An arginine projects from a helix at one side of the binding site on our target, a haemin-degrading HemS/ChuX domain-containing protein from Bacteroidota. The starting nanobody meets that helix with CDR1 and CDR2, while CDR3 lies against neighbouring strands. All structures and affinities here are computed predictions, with no measurements behind them.

Target: MNAVAESKASTLRAAWEGLKKSKPTLRIRDCAQELGVSEAELLATTVGDYSTKLEGDWTKLVERLPELGRVMSLTRNEGCVLEHKGPFQKIEIMGPPTHRMATVIGPIETRVFFSAWKFGFAVRLQTPHGLQQSIQIFDEAGNAVTKIF

Starting nanobody: QVQLQESGGGLVQAGGSLRLSCAASERTSSLYWLGWFRQGPGKEREFAAAIFSLLDATYYADSVKGRFTISRDNDKNTVYLQMNSLKPDDTAVYYCAASDSIFVVTYRRPEDYKYWGQGTQVTVSS

In silico complex, binder last:
């Protein structure tokens, strides 16, 4: 993050912290909407604090998700939240590079379209209820694609 | 207890290349963060490079970006640091480090790494 990006990130982070104090029930996606930025942009302000930006081949990440054991896979849009608890199990990567996808069969059943996987973060957040750890994936617009807890 | 042992250090002329190896007692895929730190004379230990084994994502300090390449070989339980276009300022003891946790505060801080090697000396002459 260059000096201009760090200054913008610092200003955005301060605005987000202020919003959390004045409206403590808002979730990060709601805060992002109020601040006129994407959720990924807000989360990016925490890189080096409690998040790490992940880069690389997302197919490798998905192939190794079973190593995490029991997780909660969360996918959310404005009308629905899906929470699947359990291990990732049977995973098959397929398709040409331009339309690479995965199928996941088991307690967590989903299809993954890697063209939509643009940004990723490993998040380690201490909360009053304990340490919360997640992998969070965002599309090119910065909207959450899926999160794994 | 994970054990790490560096090798491959030595004396090299400026502009030259050197490849460091770090033998691990466990497969590198089980050590989610693998990194190289260095400590120059009279300086504090500083971050050089890291690899996140879950993605094979690589991360570099600005001072070495484009010149150093971190890699791993899971079958040989080994992490490598290929150092090209070496400068006298690269002279340091190089340490291999690992964390068996996916979630670190930042990959750049020594405090986030649980296991450490003993170090190998790299000396770059002008």
């Amino acid at each position: 993050m260059n000096a201009v990006a760090e200054s913008k990130a610092s200003t955005l982070r301060a605005a987000w912290e202020g919003l959390k104090k004045s409206k403590p029930t808002l979730r990060i996606r709601d805060c992002a909407q109020e601040l006129g930025v994407s959720e990924a942009e807000l989360l990016a302000t925490t890189v080096g604090d409690y998040s790490t930006k992940l880069e690389g081949d997302w197919t490798k990440l998905v192939e190794r998700l079973p190593e995490l054991g029991r997780v909660m896979s969360l996918t959310r849009n404005e009308g629905c939240v899906l929470e699947h608890k359990g291990p990732f199990q049977k995973i098959e990567i397929m398709g040409p590079p331009t339309h690479r996808m995965a199928t996941v069969i088991g307690p967590i059943e989903t299809r993954v379209f890697f063209s939509a996987w643009k940004f990723g973060f490993a998040v380690r957040l201490q909360t009053p209820h304990g340490l919360q750890q997640s992998i969070q994936i965002f599309d090119e617009a910065g909207n959450a694609v899926t999160k794994i807890f | 207890q994970v054990q790490l042992q560096e090798s491959g250090g030595g004396l090299v002329q400026a502009g030259g290349s050197l490849r460091l190896s770090c033998a691990a007692s466990e497969r590198t895929s089980s050590l989610y963060w693998l990194g190289w730190f260095r400590q120059g004379p009279g300086k504090e230990r500083e971050f050089a490079a890291a690899i996140f084994s879950l993605l094979d994502a690589t991360y570099y300090a600005d001072s070495v970006k484009g010149r150093f390449t971190i890699s791993r070989d899971n079958d040989k339980n080994t992490v490598y640091l290929q150092m090209n276009s070496l400068k006298p300022d690269d002279t340091a003891v190089y340490y291999c480090a690992a964390s068996d946790s996916i979630f670190v505060v930042t990959y750049r801080r020594p405090e986030d790494y649980k296991y450490w090697g003993q170090g190998t000396q790299v000396t770059v002459s002008s």

Numbering runs sequentially along each chain, not by an antibody scheme. Mutations are always in the nanobody, and each variant is compared with the reference, the best design so far.

## Y32H+Y59Q

Y32 in CDR1 hydrogen-bonds to target E67, and Y59 in CDR2 to the backbone of target K53 and E55. Predicted affinity decreases. No reliable pose emerges; the shorter side chains may fall short of their partners.

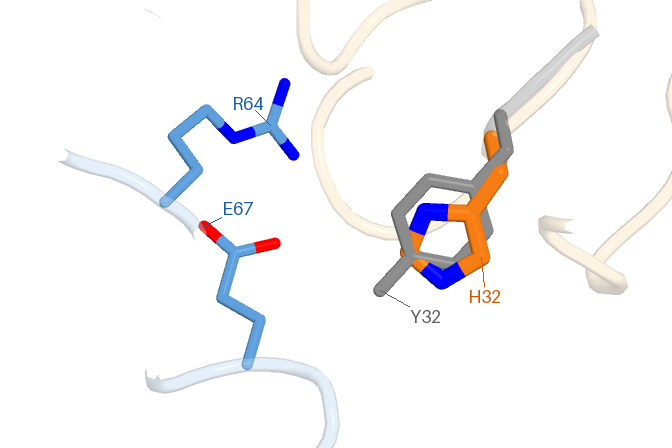
Y32H near target R64 and E67, with the old side chain gray, the new one orange and target residues blue. These views use one predicted model apiece and draw its polar contacts as dashes; the text follows the consensus of the predictions, so the two can differ.

## S53D+L55K

In CDR2, S53 makes a backbone hydrogen bond to target R64, and L55 rests against target L54, W58 and L61. The variant is predicted to bind more weakly. Its placement is uncertain, but lysine's charge plausibly suits that hydrophobic patch poorly.

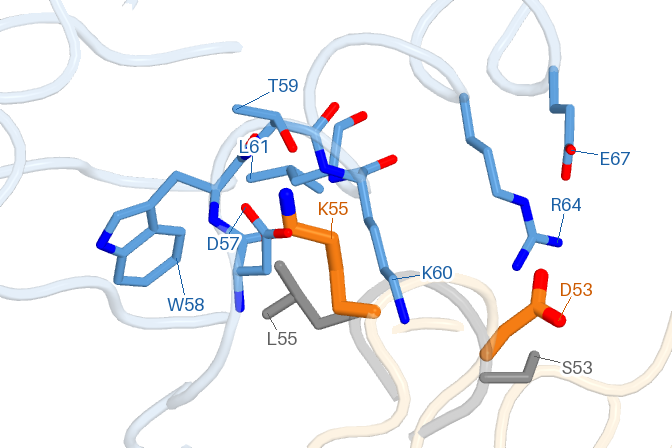
L55K and S53D laid onto the earlier pose, near target W58, K60, L61 and R64.

## R109E

This reverses the charge of a CDR3 residue with no stable target partner. Predicted affinity is essentially unchanged, and the reference stays. The glutamate finds no partner either, which may explain the indifference.

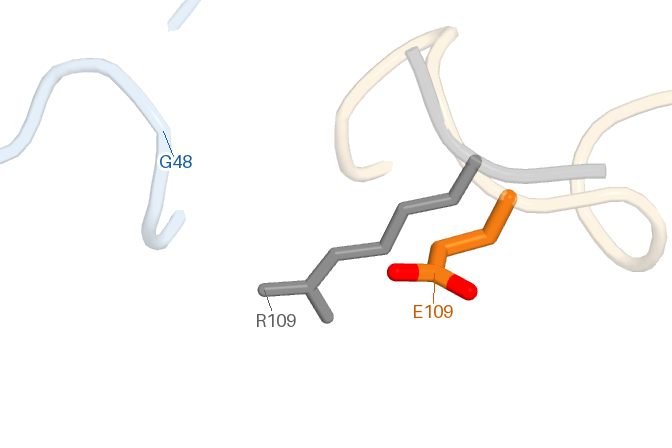
R109E beside target G48.

## S29T+V104W

S29 in CDR1 makes a backbone hydrogen bond to target R64; V104 in CDR3 grazes target T52 and R124. Together the mutations decrease predicted affinity. Tryptophan may be too bulky here, though there is no dependable pose to check.

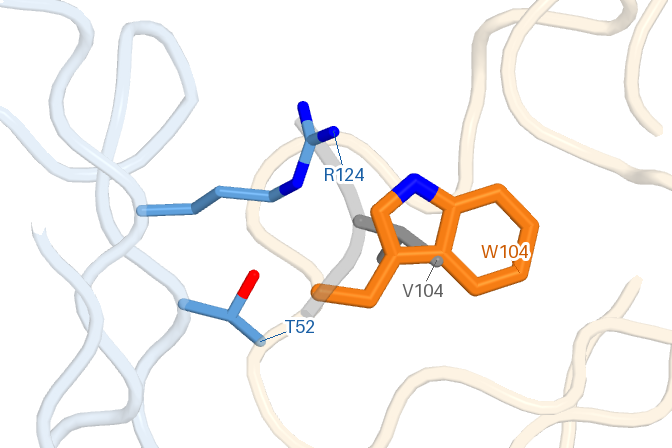
V104W with target T52 and R124.

## S29N+D112E

S29 has its backbone bond to target R64, while D112 in CDR3 makes no lasting contact. Predicted affinity increases, and this variant becomes the reference.

N29 keeps the backbone bond and adds hydrogen bonding and packing with target R64. E112, a methylene longer than aspartate, forms a salt bridge with target R124, which also gains a backbone hydrogen bond from nanobody F103. Better engagement of either arginine could explain the gain.

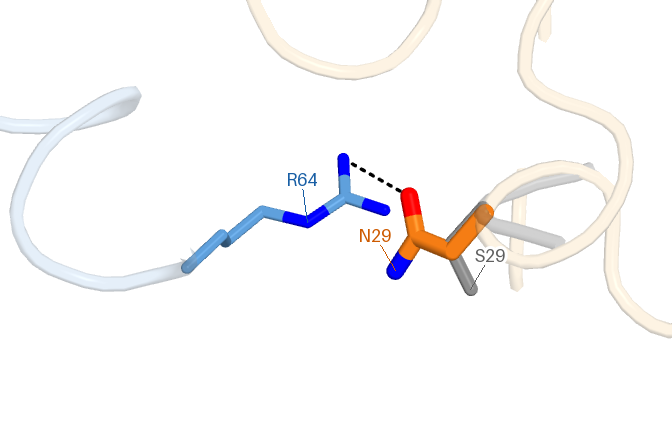
S29N beside target R64.

## N29S+F52N

N29 engages target R64, and F52 in CDR2 lies against target L54. This pair is predicted to bind more weakly. Serine retains only the backbone bond, and N52 hardly reaches the leucine, so both losses may contribute.

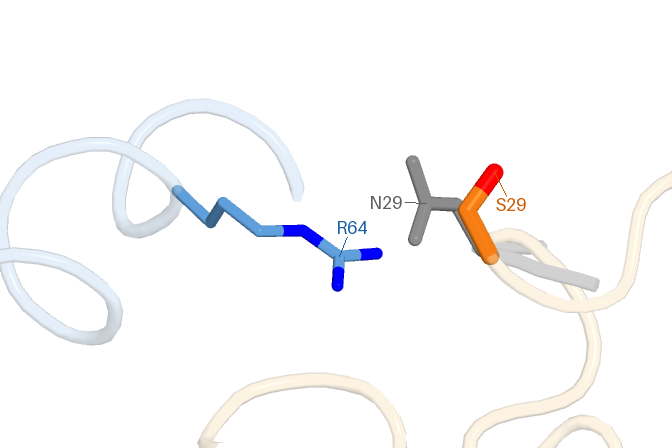
N29S beside target R64.

## Y32V+T106I

Y32 bonds to target E67, while T106 in CDR3 brushes target G48, D49 and R124. Predicted affinity decreases sharply, with no trustworthy pose. Both mutations remove a hydroxyl, but which matters is unresolved.

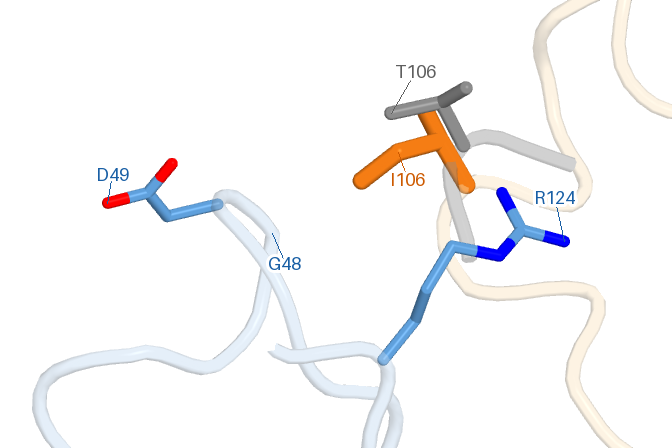
T106I with target G48, D49 and R124.

## V105A

V105 in CDR3 sits against target Y50, S51 and R124, with a backbone hydrogen bond to target T52. Trimming it leaves predicted affinity about level, so valine stays. Alanine only skims that surface, but nanobody R109 gains a bond to the backbone of target G48, perhaps compensating.

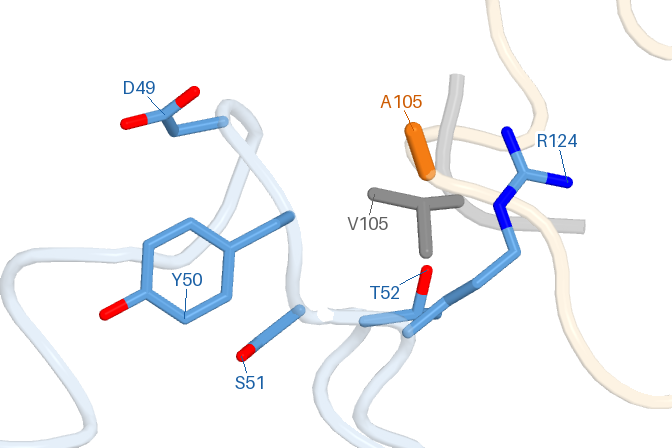
V105A with target Y50, S51, T52 and R124.

## S53N+I102S

S53 has a backbone bond to target R64, and I102 in CDR3 leans on target L68 in the helix. The variant is predicted to bind much more weakly. Its pose is unreliable; losing hydrophobic cover for the leucine is one possible cause.

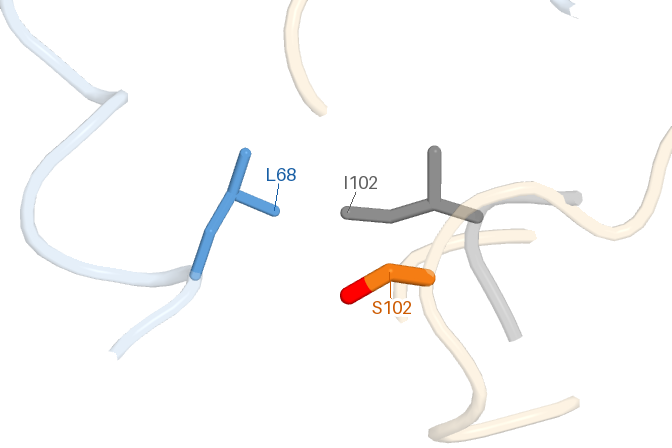
I102S beside target L68.

## S53T+L55N+V105A

S53 bonds to target R64, L55 touches target L54, W58 and L61, and V105 lies against target Y50, S51 and R124. Predicted affinity increases greatly, and all three mutations enter the reference.

T53 and A105 keep their backbone bonds. N55 hydrogen-bonds to the backbone of target E55 and D57 while contacting target D57, K60 and L61. Nanobody W33 gains contact with target L54, although the bonds from Y32 to target E67 and from D56 to target K60 disappear. An amide satisfying loop backbone is an attractive explanation, but L55N is never tested alone.

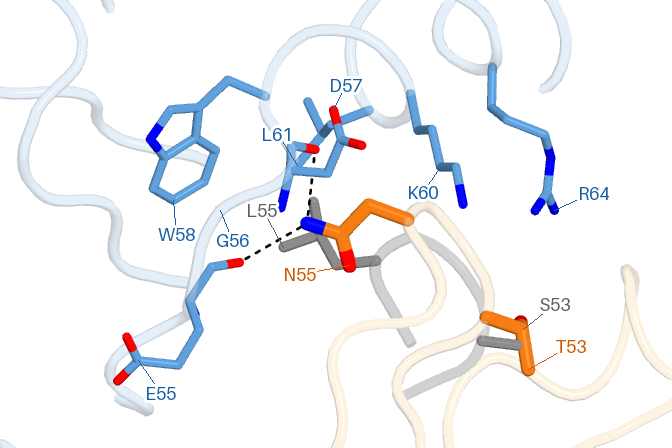
L55N and S53T with target E55, D57, K60, L61 and R64.

## F52L+T53S+A105V

F52 contacts target L54, while T53 and A105 make backbone bonds to target R64 and T52. A large decrease in predicted affinity follows. Several earlier contacts return, but L52 scarcely meets the leucine and N55 loses its bond to target D57. The smaller side chain, the reversions or both may reseat CDR2.

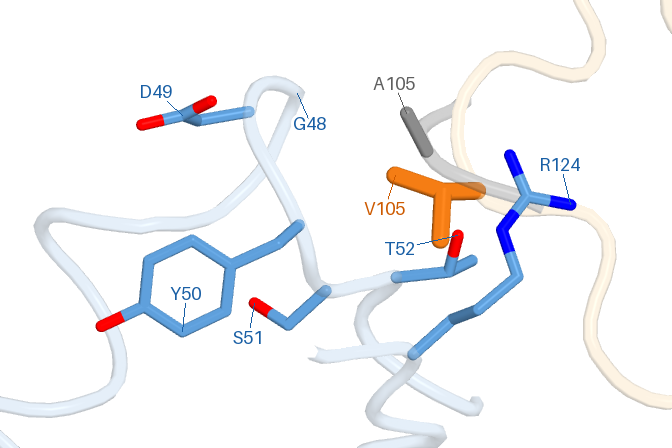
A105V with target Y50, S51, T52 and R124.

## A57P

A57 in CDR2 rests on target E55. With proline, the nanobody is predicted to bind more weakly. That contact survives, but W33 loses target L54, suggesting that the rigid ring shifts nearby packing.

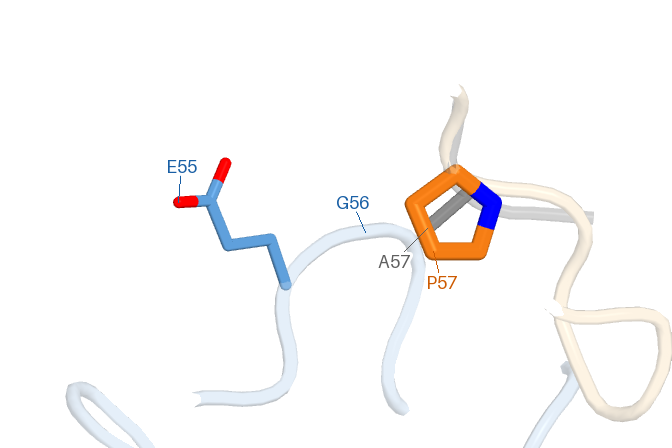
A57P with target E55 and G56.

## F103L

F103 in CDR3 spans target strand residues A122, R124, Q133, S134 and I135. Predicted affinity decreases steeply, and no convincing pose remains. Since leucine is also hydrophobic, the ring's breadth and flatness probably matter.

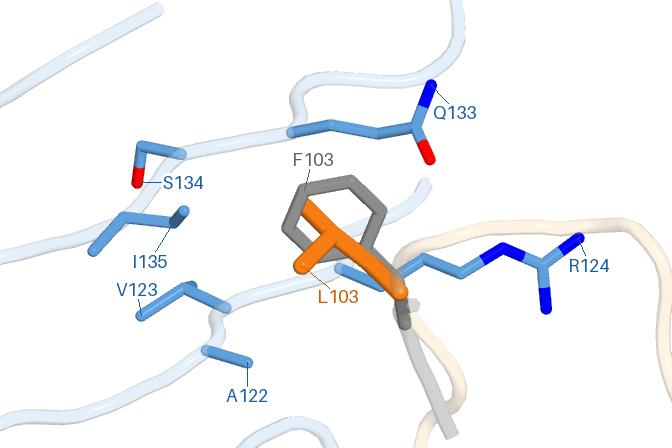
F103L with target A122, R124, Q133, S134 and I135.

## T106S

T106 now lightly touches target G48 and T52. The variant is predicted to bind more tightly and becomes the reference. S106 makes a backbone hydrogen bond to target T52; shedding the methyl group may let the loop settle closer to the strand.

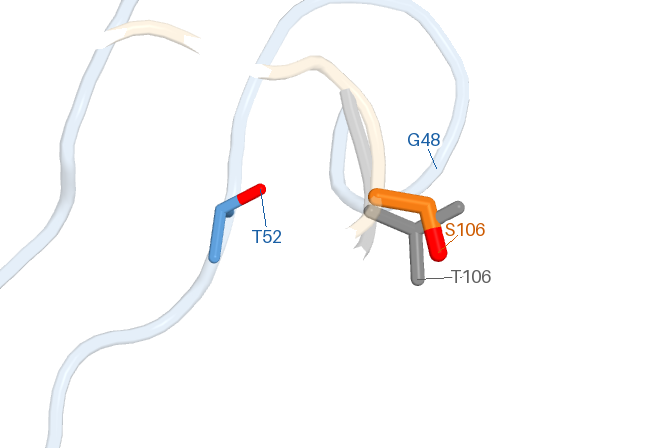
T106S with target G48 and T52.

## F52A+F103S

F52 covers target L54, and F103 the strands around target R124. Much weaker binding is predicted. The complex cannot be placed with confidence, consistent with stripping aromatic packing from both loops.

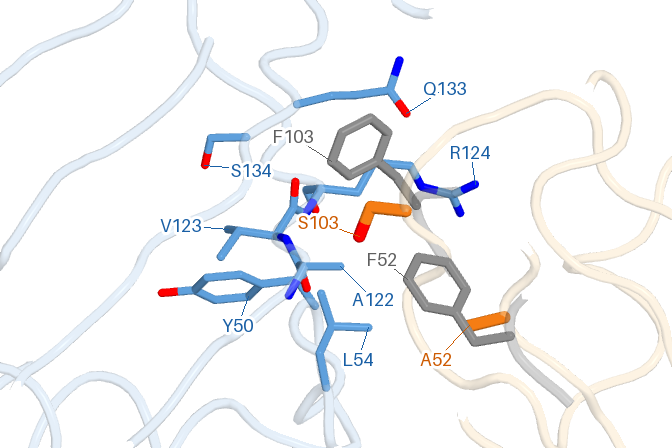
F103S and F52A with target L54, A122, R124 and Q133.

## F52V

Here only the ring against target L54 is replaced. Predicted affinity decreases markedly. Valine makes no sustained target contact and is presumably too short to bridge the gap.

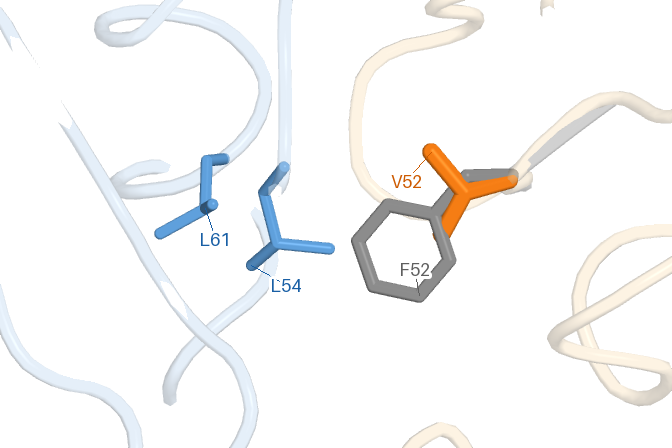
F52V with target L54 and L61.

## F52W+Y107F+R109K

F52 touches target L54, Y107 in CDR3 rests on target T52, and R109 now bonds to the backbone of target G48. The combination is predicted to bind far more weakly.

W52 reaches further, to target L61 and I135, and F107 keeps its contact. However, K109 disengages, and the bonds from N55 to target D57 and from V104 to target T52 vanish. Lost hydrogen bonds may outweigh the extra packing, though no single mutation can be blamed.

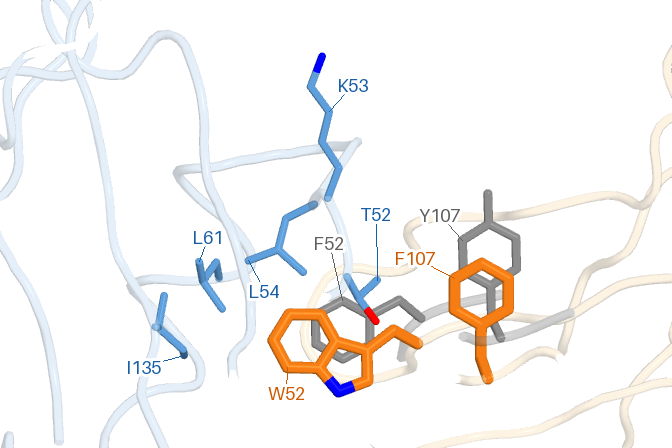
F52W and Y107F with target T52, L54, L61 and I135.

## What the target favors

The best design carries S29N+S53T+L55N+V105A+T106S+D112E and is predicted to bind far more tightly than the start, with a confidently modelled interface.

Final nanobody: QVQLQESGGGLVQAGGSLRLSCAASERTNSLYWLGWFRQGPGKEREFAAAIFTLNDATYYADSVKGRFTISRDNDKNTVYLQMNSLKPDDTAVYYCAASDSIFVASYRRPEEYKYWGQGTQVTVSS

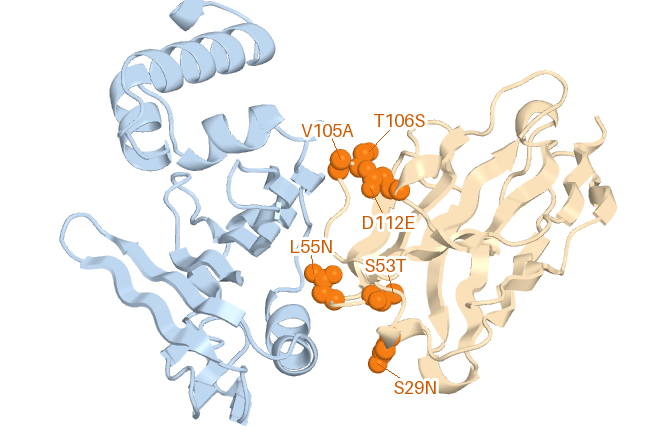
The final complex, with the target pale blue, the nanobody pale orange and side chains that differ from the start as orange spheres.

The predictions favor two phenylalanine anchors: F52 on target L54, and F103 across the strands around target R124. Single mutations support both.

Around them, they favor well-placed polar groups: N29 and the backbone of T53 at target R64, E112 at target R124, and N55 along the backbone of target E55 and D57. These mutations arrive in combinations, so their individual worth is uncertain. In CDR3, small side chains, particularly serine at 106, accompany backbone bonding from residues 104 to 106 to target T52.

The clearest things to avoid are shrinking either anchor and putting proline at 57. On the less direct evidence of combined mutations, the predictions also disfavor charges at 53 and 55, tryptophan at 52 or 104, and losing the tyrosine at 32 or the hydrophobic side chain at 102.